# A nanobody against a DUF6957 protein, one side chain at a time

The starting design was a nanobody (VHH) modelled against a DUF6957 domain-containing protein from Gammaproteobacteria. Its CDRs lay across a helix near the target's N-terminus, CDR3 reached toward the C-terminus, and framework residues met a neighboring strand. Every structure, gain, loss and tie described here is a computed estimate, with no measurement behind it.

Target: MKSLKEITELLYASGVPMPGSSMSDEDALSYARKNFPCGNFCLVRDWLWLDIETTDAQRHALEKTQRQPALIYAHQVVFDSERRWDVGDFVRSSLLHQFSKGFHFKTLNSVYLLLGPGSRKRANAGTIACLI

Starting nanobody: QVQLVESGGGSVQPGESLRLSCQASGRISDFVQMAWYRQAPGKQRELVARIPRIGRIKYGDSAWGRFTISRDNTRNTVYLQMTSLNVEDTAVYYCNGRRLEEGDNPRIVEYWGRGTQVTVSS

Structure prediction before any mutation:
């Protein structure tokens, strides 16, 4: 069982700083609507890039399905085009498909636009599973 | 299940202060984070302040410098001290907590209070 200490440290203790887009919420929303006119985007702040500890076999299996062992946990949703989350909610993404442009965290189903600074951390799969 | 109950709301004049309380039916030390949100009529819900079990307190832009979040683990209570209130602070204020629910499939569960009305009018 994962302890409260492990989860709290994962979500709130320091990690490796990682930049995101410097756009304001308003500019980022306009950007997202222009670049993703069919939706499936989520603007986030206070985000964590979580690298999932995997064996080589597990990583290989994910790559065969166009996925990488990483996901985003964000403390703040700014806007979600599909209205899956309210403004201010936290969100956990599915696994990474492609990262581009320094702030486009694309999964197979959505793109998470990473606004402002975040951090990057490693976590085991068991700890990550508690985030859903 | 844990319940969160807000109190301390009411009507005040601009410039005055209020202290909101949020009492949990369980231990607040079991939460990874406690927070206050607010929602004014016709507006989206917004973060006022959050206090994680460890790490830095975060304030929303509208609250910074005027509001203080704190907690008392022995009374299982989270407070929001609001000062220099203005008309734009009129809203329903909600207590929020994120708690690790243990069991066969541990997961973080979010709890919301029913809210307490704060009205600032001259």
């Amino acid at each position: 069982m994962k302890s409260l200490k492990e989860i709290t440290e994962l979500l709130y203790a320091s990690g490796v700083p990682m930049p995101g887009s410097s756009m304001s919420d308003e500019d980022a929303l306009s950007y997202a609507r222009k670049n993703f006119p069919c939706g499936n985007f989520c603007l986030v702040r206070d985000w964590l890039w979580l690298d999932i500890e995997t064996t080589d076999a597990q990583r290989h299996a994910l790559e065969k399905t166009q996925r990488q062992p990483a996901l985003i946990y964000a403390h703040q949703v700014v806007f979600d085009s599909e209205r899956r989350w309210d403004v201010g909610d936290f969100v956990r993404s599915s696994l990474l498909h492609q990262f581009s442009k320094g702030f486009h965290f694309k999964t197979l189903n959505s793109v998470y636009l990473l606004l402002g600074p975040g951090s990057r951390k490693r976590a085991n799969a068991g700890t990550i599973a508690c985030l859903i | 299940q844990v319940q969160l109950v807000e109190s301390g709301g009411g009507s005040v004049q601009p410039g005055e202060s209020l202290r909101l309380s949020c009492q949990a039916s369980g231990r607040i030390s079991d939460f990874v984070q406690m927070a206050w949100y607010r929602q004014a009529p016709g507006k989206q819900r917004e973060l006022v302040a959050r206090i994680p079990r460890i790490g830095r307190i975060k304030y929303g832009d509208s609250a910074w410098g005027r509001f203080t979040i704190s907690r008392d683990n022995t009374r299982n209570t989270v407070y929001l001290q609001m000062t220099s209130l203005n008309v734009e602070d009129t809203a329903v204020y909600y207590c929020n907590g994120r708690r690790l629910e243990e069991g066969d499939n541990p997961r973080i569960v979010e709890y919301w209070g029913r809210g307490t009305q704060v009205t600032v009018s001259s």

Numbering is sequential along each chain, with no antibody scheme applied. The nanobody's V32, Q33 and P52 gathered around target Y12, while its R53, I54 and L100 covered target L4, I7, T8 and E9. Its R45 formed salt bridges with target D86 and D89, and its R50 and K58 with target D46. Each variant was built on the best design so far, which I'll call the template.

## CDR2 and CDR3 across the target surface

The first variant was R98T, at a CDR3 arginine that rested against target F90. The prediction was that, should this replacement be made, recognition would continue essentially unaltered. Threonine found no lasting contact, and nanobody Q33 lost its hydrogen bond to target Y12, but nanobody R45 gained one to the backbone of target V87. The arginine seemed dispensable in this setting, and the template stayed as it was.

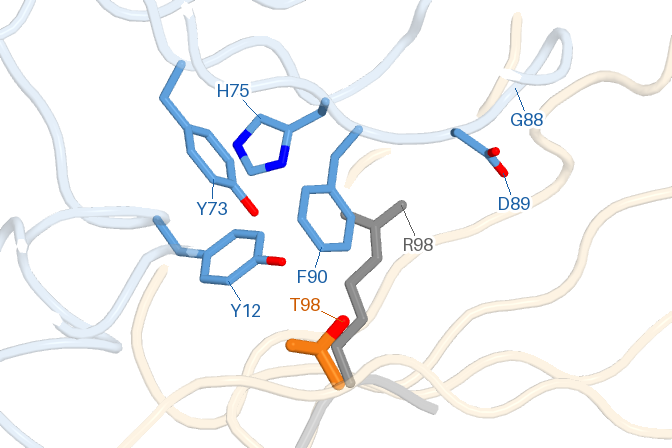
R98T near target Y12, Y73 and F90, with the old side chain in gray, the new one in orange and target residues in blue. Dashes in these pictures mark polar contacts in a single prediction; the text follows the consensus of the predictions, so the two can differ.

I54F changed a CDR2 residue lying on target T8 and E9. With it in place, the binder was predicted to underperform the template. No reliable binding pose emerged, so I can only suggest that a rigid aromatic ring was awkward to fit against the helix.

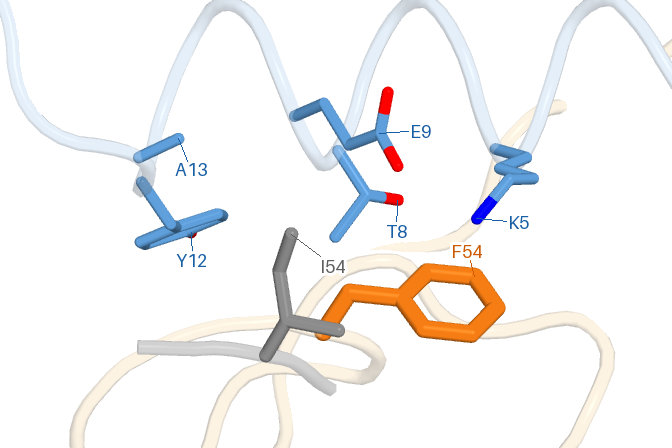
I54F beside target K5, T8, E9 and Y12.

I54V/R98Y revisited both sites, the isoleucine on target T8 and E9 and the arginine on target F90. My read of the prediction was a probable loss in affinity. The model could not place this variant with confidence. Valine may have covered too little of the helix, or tyrosine may have crowded its neighbors, but neither was tested alone.

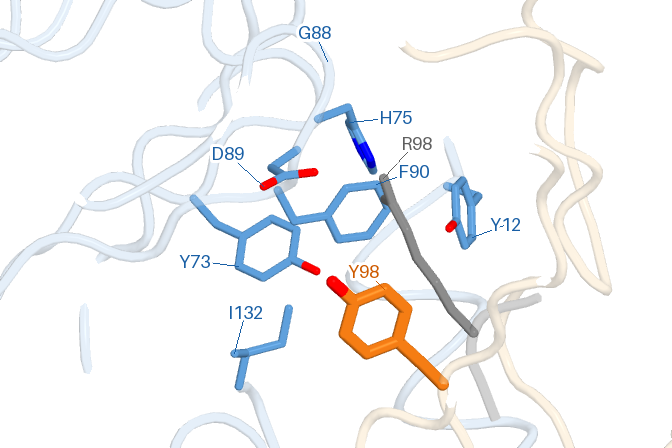
R98Y among target Y12, Y73, H75 and F90.

G103S altered a CDR3 glycine that had no persistent contact with the target. Against the template, the computed result was equivalent. Serine made no lasting contact either, so the position probably lay outside the working interface. The glycine was kept.

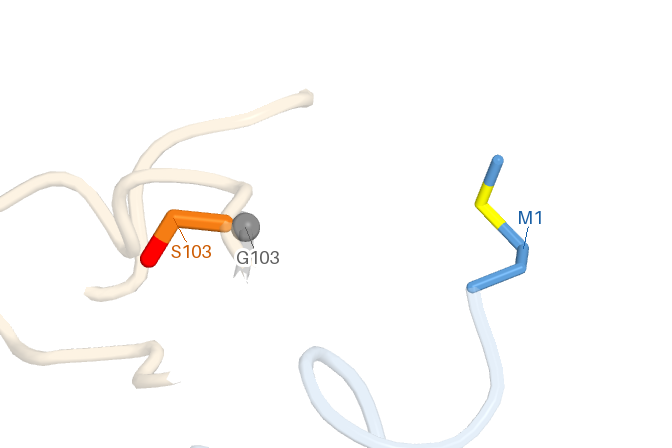
G103S with target M1.

P106L replaced the CDR3 proline that sat against target C130. Compared with the template, it was predicted to reduce affinity, and its pose was uncertain. Proline restricts the backbone, so it may have helped shape the loop in a way leucine could not.

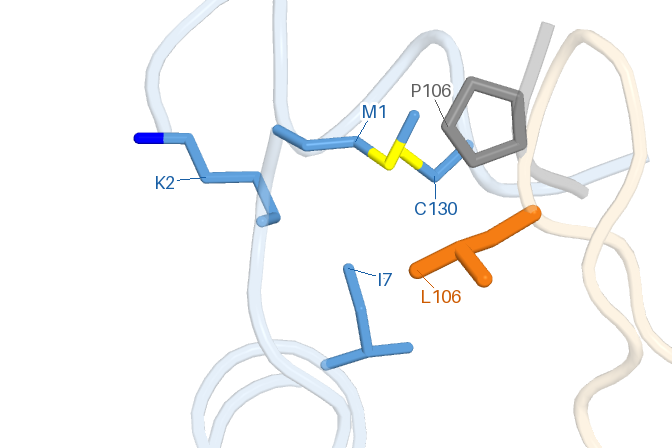
P106L near target M1, K2, I7 and C130.

R98I returned to the arginine on target F90. Should it be made, the model indicated, recognition would stay about the same. Isoleucine kept the F90 contact, while small packing contacts came and went elsewhere. Together with R98T, this suggested that the starting design needed neither the charge at position 98 nor its contact with F90. The template was unchanged.

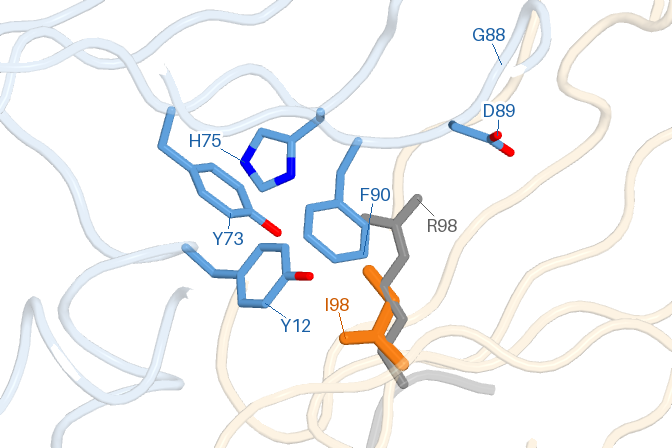
R98I beside target Y73, D89 and F90.

## The N-terminal helix and target Y12

V32L lengthened a CDR1 side chain that touched only target Y12. With leucine in place, the binder outperformed the template in the prediction. L32 kept Y12 and also reached target L4, I7 and T8, which lie along the same face of the helix. The extra nonpolar coverage probably outweighed the loss of nanobody R45's salt bridge to target D89 and of I108's contact with target I7. This variant became the template.

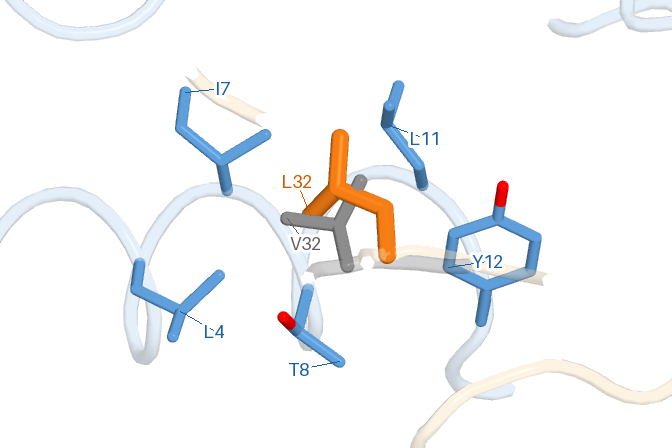
V32L against target L4, I7, T8, L11 and Y12.

L100V shortened a CDR3 residue that now leaned on target L4. I read the computed result as probably no real difference. Valine touched both target L4 and I7, so a smaller hydrophobic group apparently did the same job. The template kept its leucine.

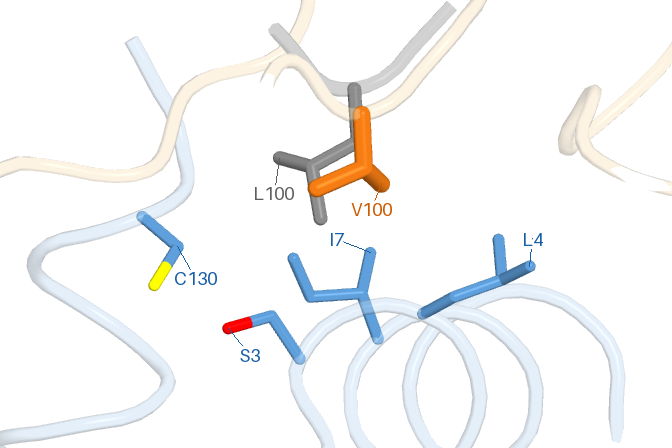
L100V near target S3, L4, I7 and C130.

D30Q/Q33Y changed two CDR1 residues. D30 only grazed target L4, whereas Q33 lay against target Y12 and hydrogen-bonded to it. The pair was computed to be worse than the template and gave no dependable pose. Losing the Y12 bond was a plausible cause, though this variant could not separate the two replacements.

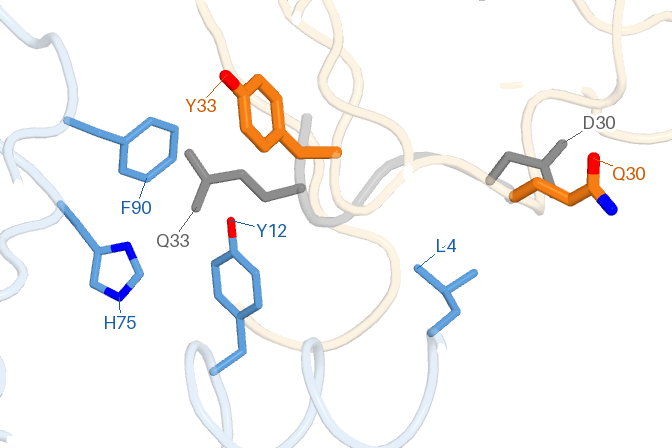
D30Q/Q33Y with target L4, Y12, H75 and F90.

Q33Y was then tried alone, again replacing the glutamine bonded to target Y12. Relative to the template, it was predicted to reduce affinity. The tyrosine left Y12 and settled on target F90. Nearby, nanobody R50 lost its salt bridge to target D46 and its contact with H75, and K58 no longer packed against D46. The ring probably disrupted this polar corner, which could also explain the previous result without involving D30Q.

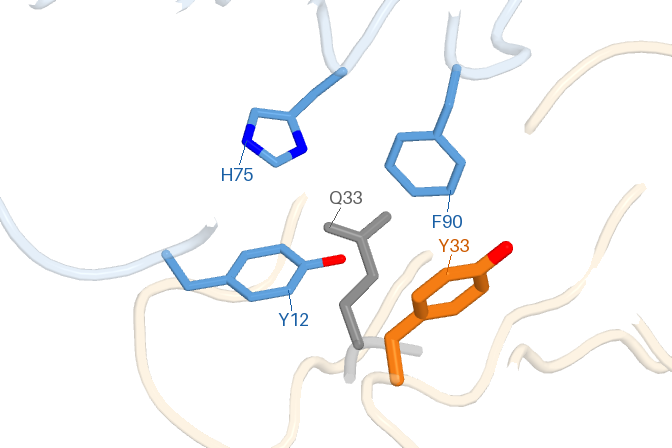
Q33Y among target Y12, H75 and F90.

L100Q put an amide where the template's leucine met target L4. Should it be made, recognition was expected to deteriorate sharply. No trustworthy pose was found. Since valine had been tolerated, I inferred that nonpolar character mattered more here than exact size. Glutamine would have little to hydrogen-bond with against target L4 and I7.

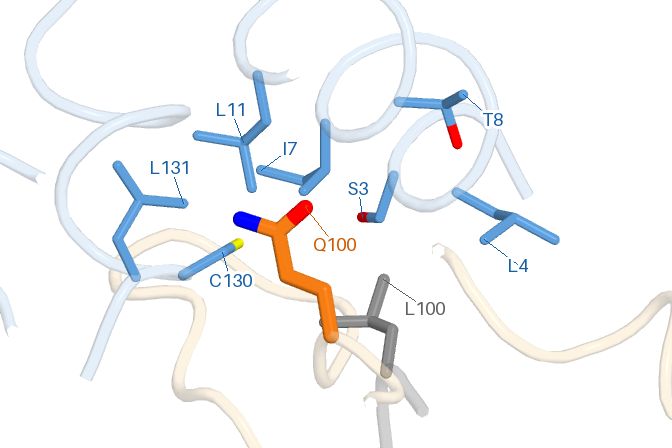
L100Q laid onto the template's pose, near target S3, L4, I7 and L11.

## CDR3 between the C-terminal helix and target D89

I108S replaced a CDR3 isoleucine that, in this template, nestled against target Y73, F90 and L131. With serine in place, the binder was predicted to fall far short of the template, and the model could not settle on a pose. A small hydroxyl side chain probably left that hydrophobic patch poorly covered.

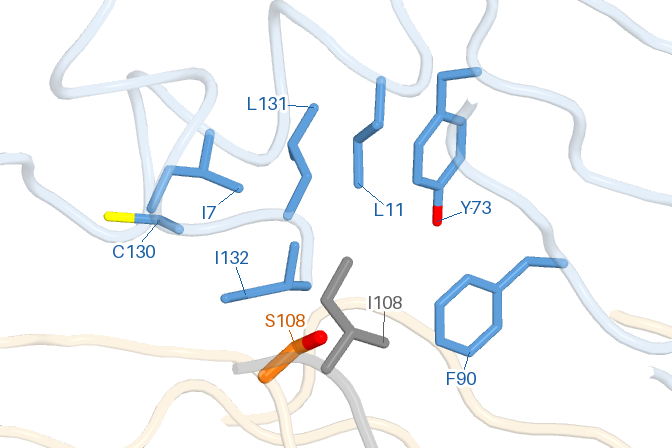
I108S among target L11, Y73, F90, C130 and L131.

Q33E/E110R altered the charge at two sites. Q33 was the hydrogen-bond partner of target Y12, while E110 in CDR3 touched target F90 and sat close to the like-charged D89. My read of the model was a probable gain in affinity, and the pair became the template.

E33 kept the Y12 bond, and R110 formed a salt bridge with target D89 while still touching F90. Nanobody R98 gained hydrogen bonds to target Y12 and Y73, and R50 traded its salt bridge with target D46 for a hydrogen bond to the H75 backbone. Turning repulsion into attraction at D89 was the most appealing explanation, but neither replacement was isolated, so the credit belonged to the pair.

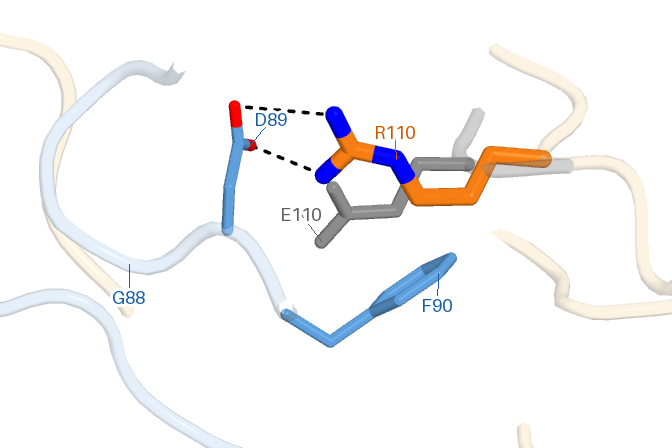
E110R beside target G88, D89 and F90.

R98H/L100E changed the arginine that now bonded to target Y12 and Y73 and rested on F90, along with the leucine on target S3 and L4. Against the template, the computed outcome was far worse, with no convincing pose. A carboxylate at position 100 would fit the pattern seen with L100Q, but histidine may also have been too short to keep the arginine's bonds. Their shares could not be separated.

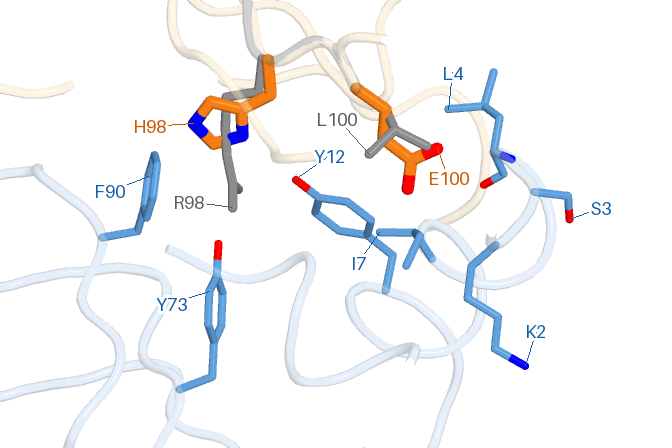
R98H/L100E laid onto the template's pose, near target L4, I7, Y12, Y73 and F90.

I108L moved the branch point of a residue whose steady contact was now a backbone-to-backbone hydrogen bond with target C130. Compared with the template, it was predicted to enhance affinity greatly, and it was carried forward. Leucine kept that bond, and framework Y37 gained packing against target D86 and D89. A few contacts lapsed, including nanobody R98's bond to target Y12. These changes did not explain so large a gain, though leucine's shape may have let the loop sit more comfortably.

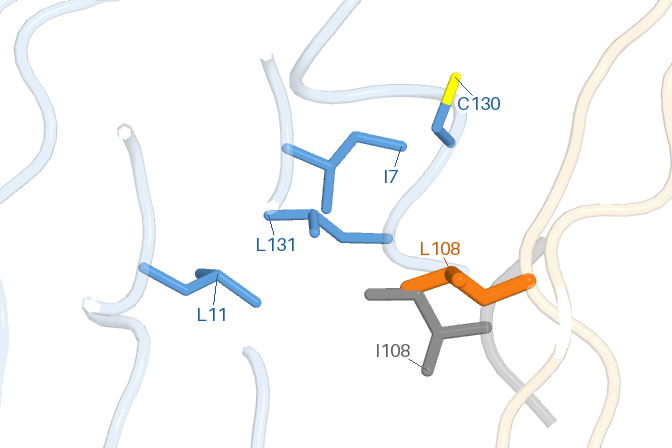
I108L near target I7, L11, C130 and L131.

## CDR2 on the helix face

R53V shortened the CDR2 arginine that lay across target L4 and T8. Should it be made, the prediction ran, recognition would deteriorate markedly. Valine kept T8 but no longer reached L4, and framework Y37 lost its contacts with target D86 and D89, including a hydrogen bond to D89. The arginine's long aliphatic stem probably served as a packing surface, and shortening it may have shifted the whole binder. The template kept R53.

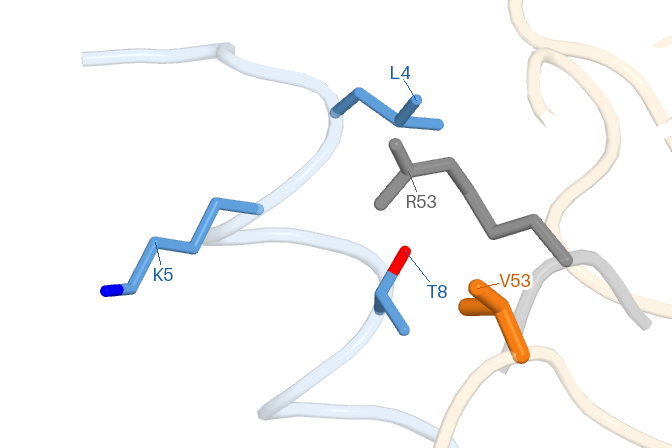
R53V beside target L4, K5 and T8.

## What this target wants

The best design carried V32L/Q33E/I108L/E110R. It was predicted to bind far better than the starting nanobody, and its interface was modelled with confidence.

Final nanobody: QVQLVESGGGSVQPGESLRLSCQASGRISDFLEMAWYRQAPGKQRELVARIPRIGRIKYGDSAWGRFTISRDNTRNTVYLQMTSLNVEDTAVYYCNGRRLEEGDNPRLVRYWGRGTQVTVSS

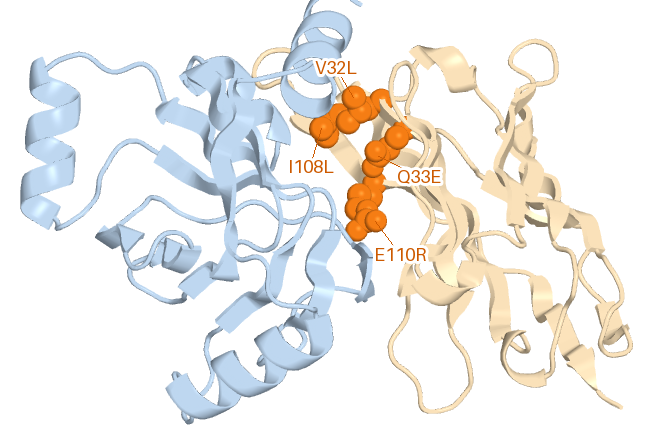
The whole final complex, with the target in pale blue, the nanobody in pale orange and the side chains that differ from the start as orange spheres.

The predictions favored nonpolar cover for the helix face formed by target L4, I7, T8 and Y12. That meant leucine at nanobody position 32, leucine or valine at 100, and arginine's long reach at 53. Beside target Y12, they favored a hydrogen-bonding glutamine or glutamate at 33. Near target C130, they preferred leucine at 108, with its backbone bond intact.

The target's acidic residues were met by positive side chains in the final model, with nanobody R45 at target D86, K58 at D46 and R110 at D89. Support for R110 came only in combination with E33, and the other two were never varied. Position 103 accepted serine, and position 98 accepted threonine or isoleucine in the starting design.

The predictions argued against polar side chains at 100 or 108, aromatic rings at 33 or 54, shortening R53 to valine, and exchanging P106 for leucine.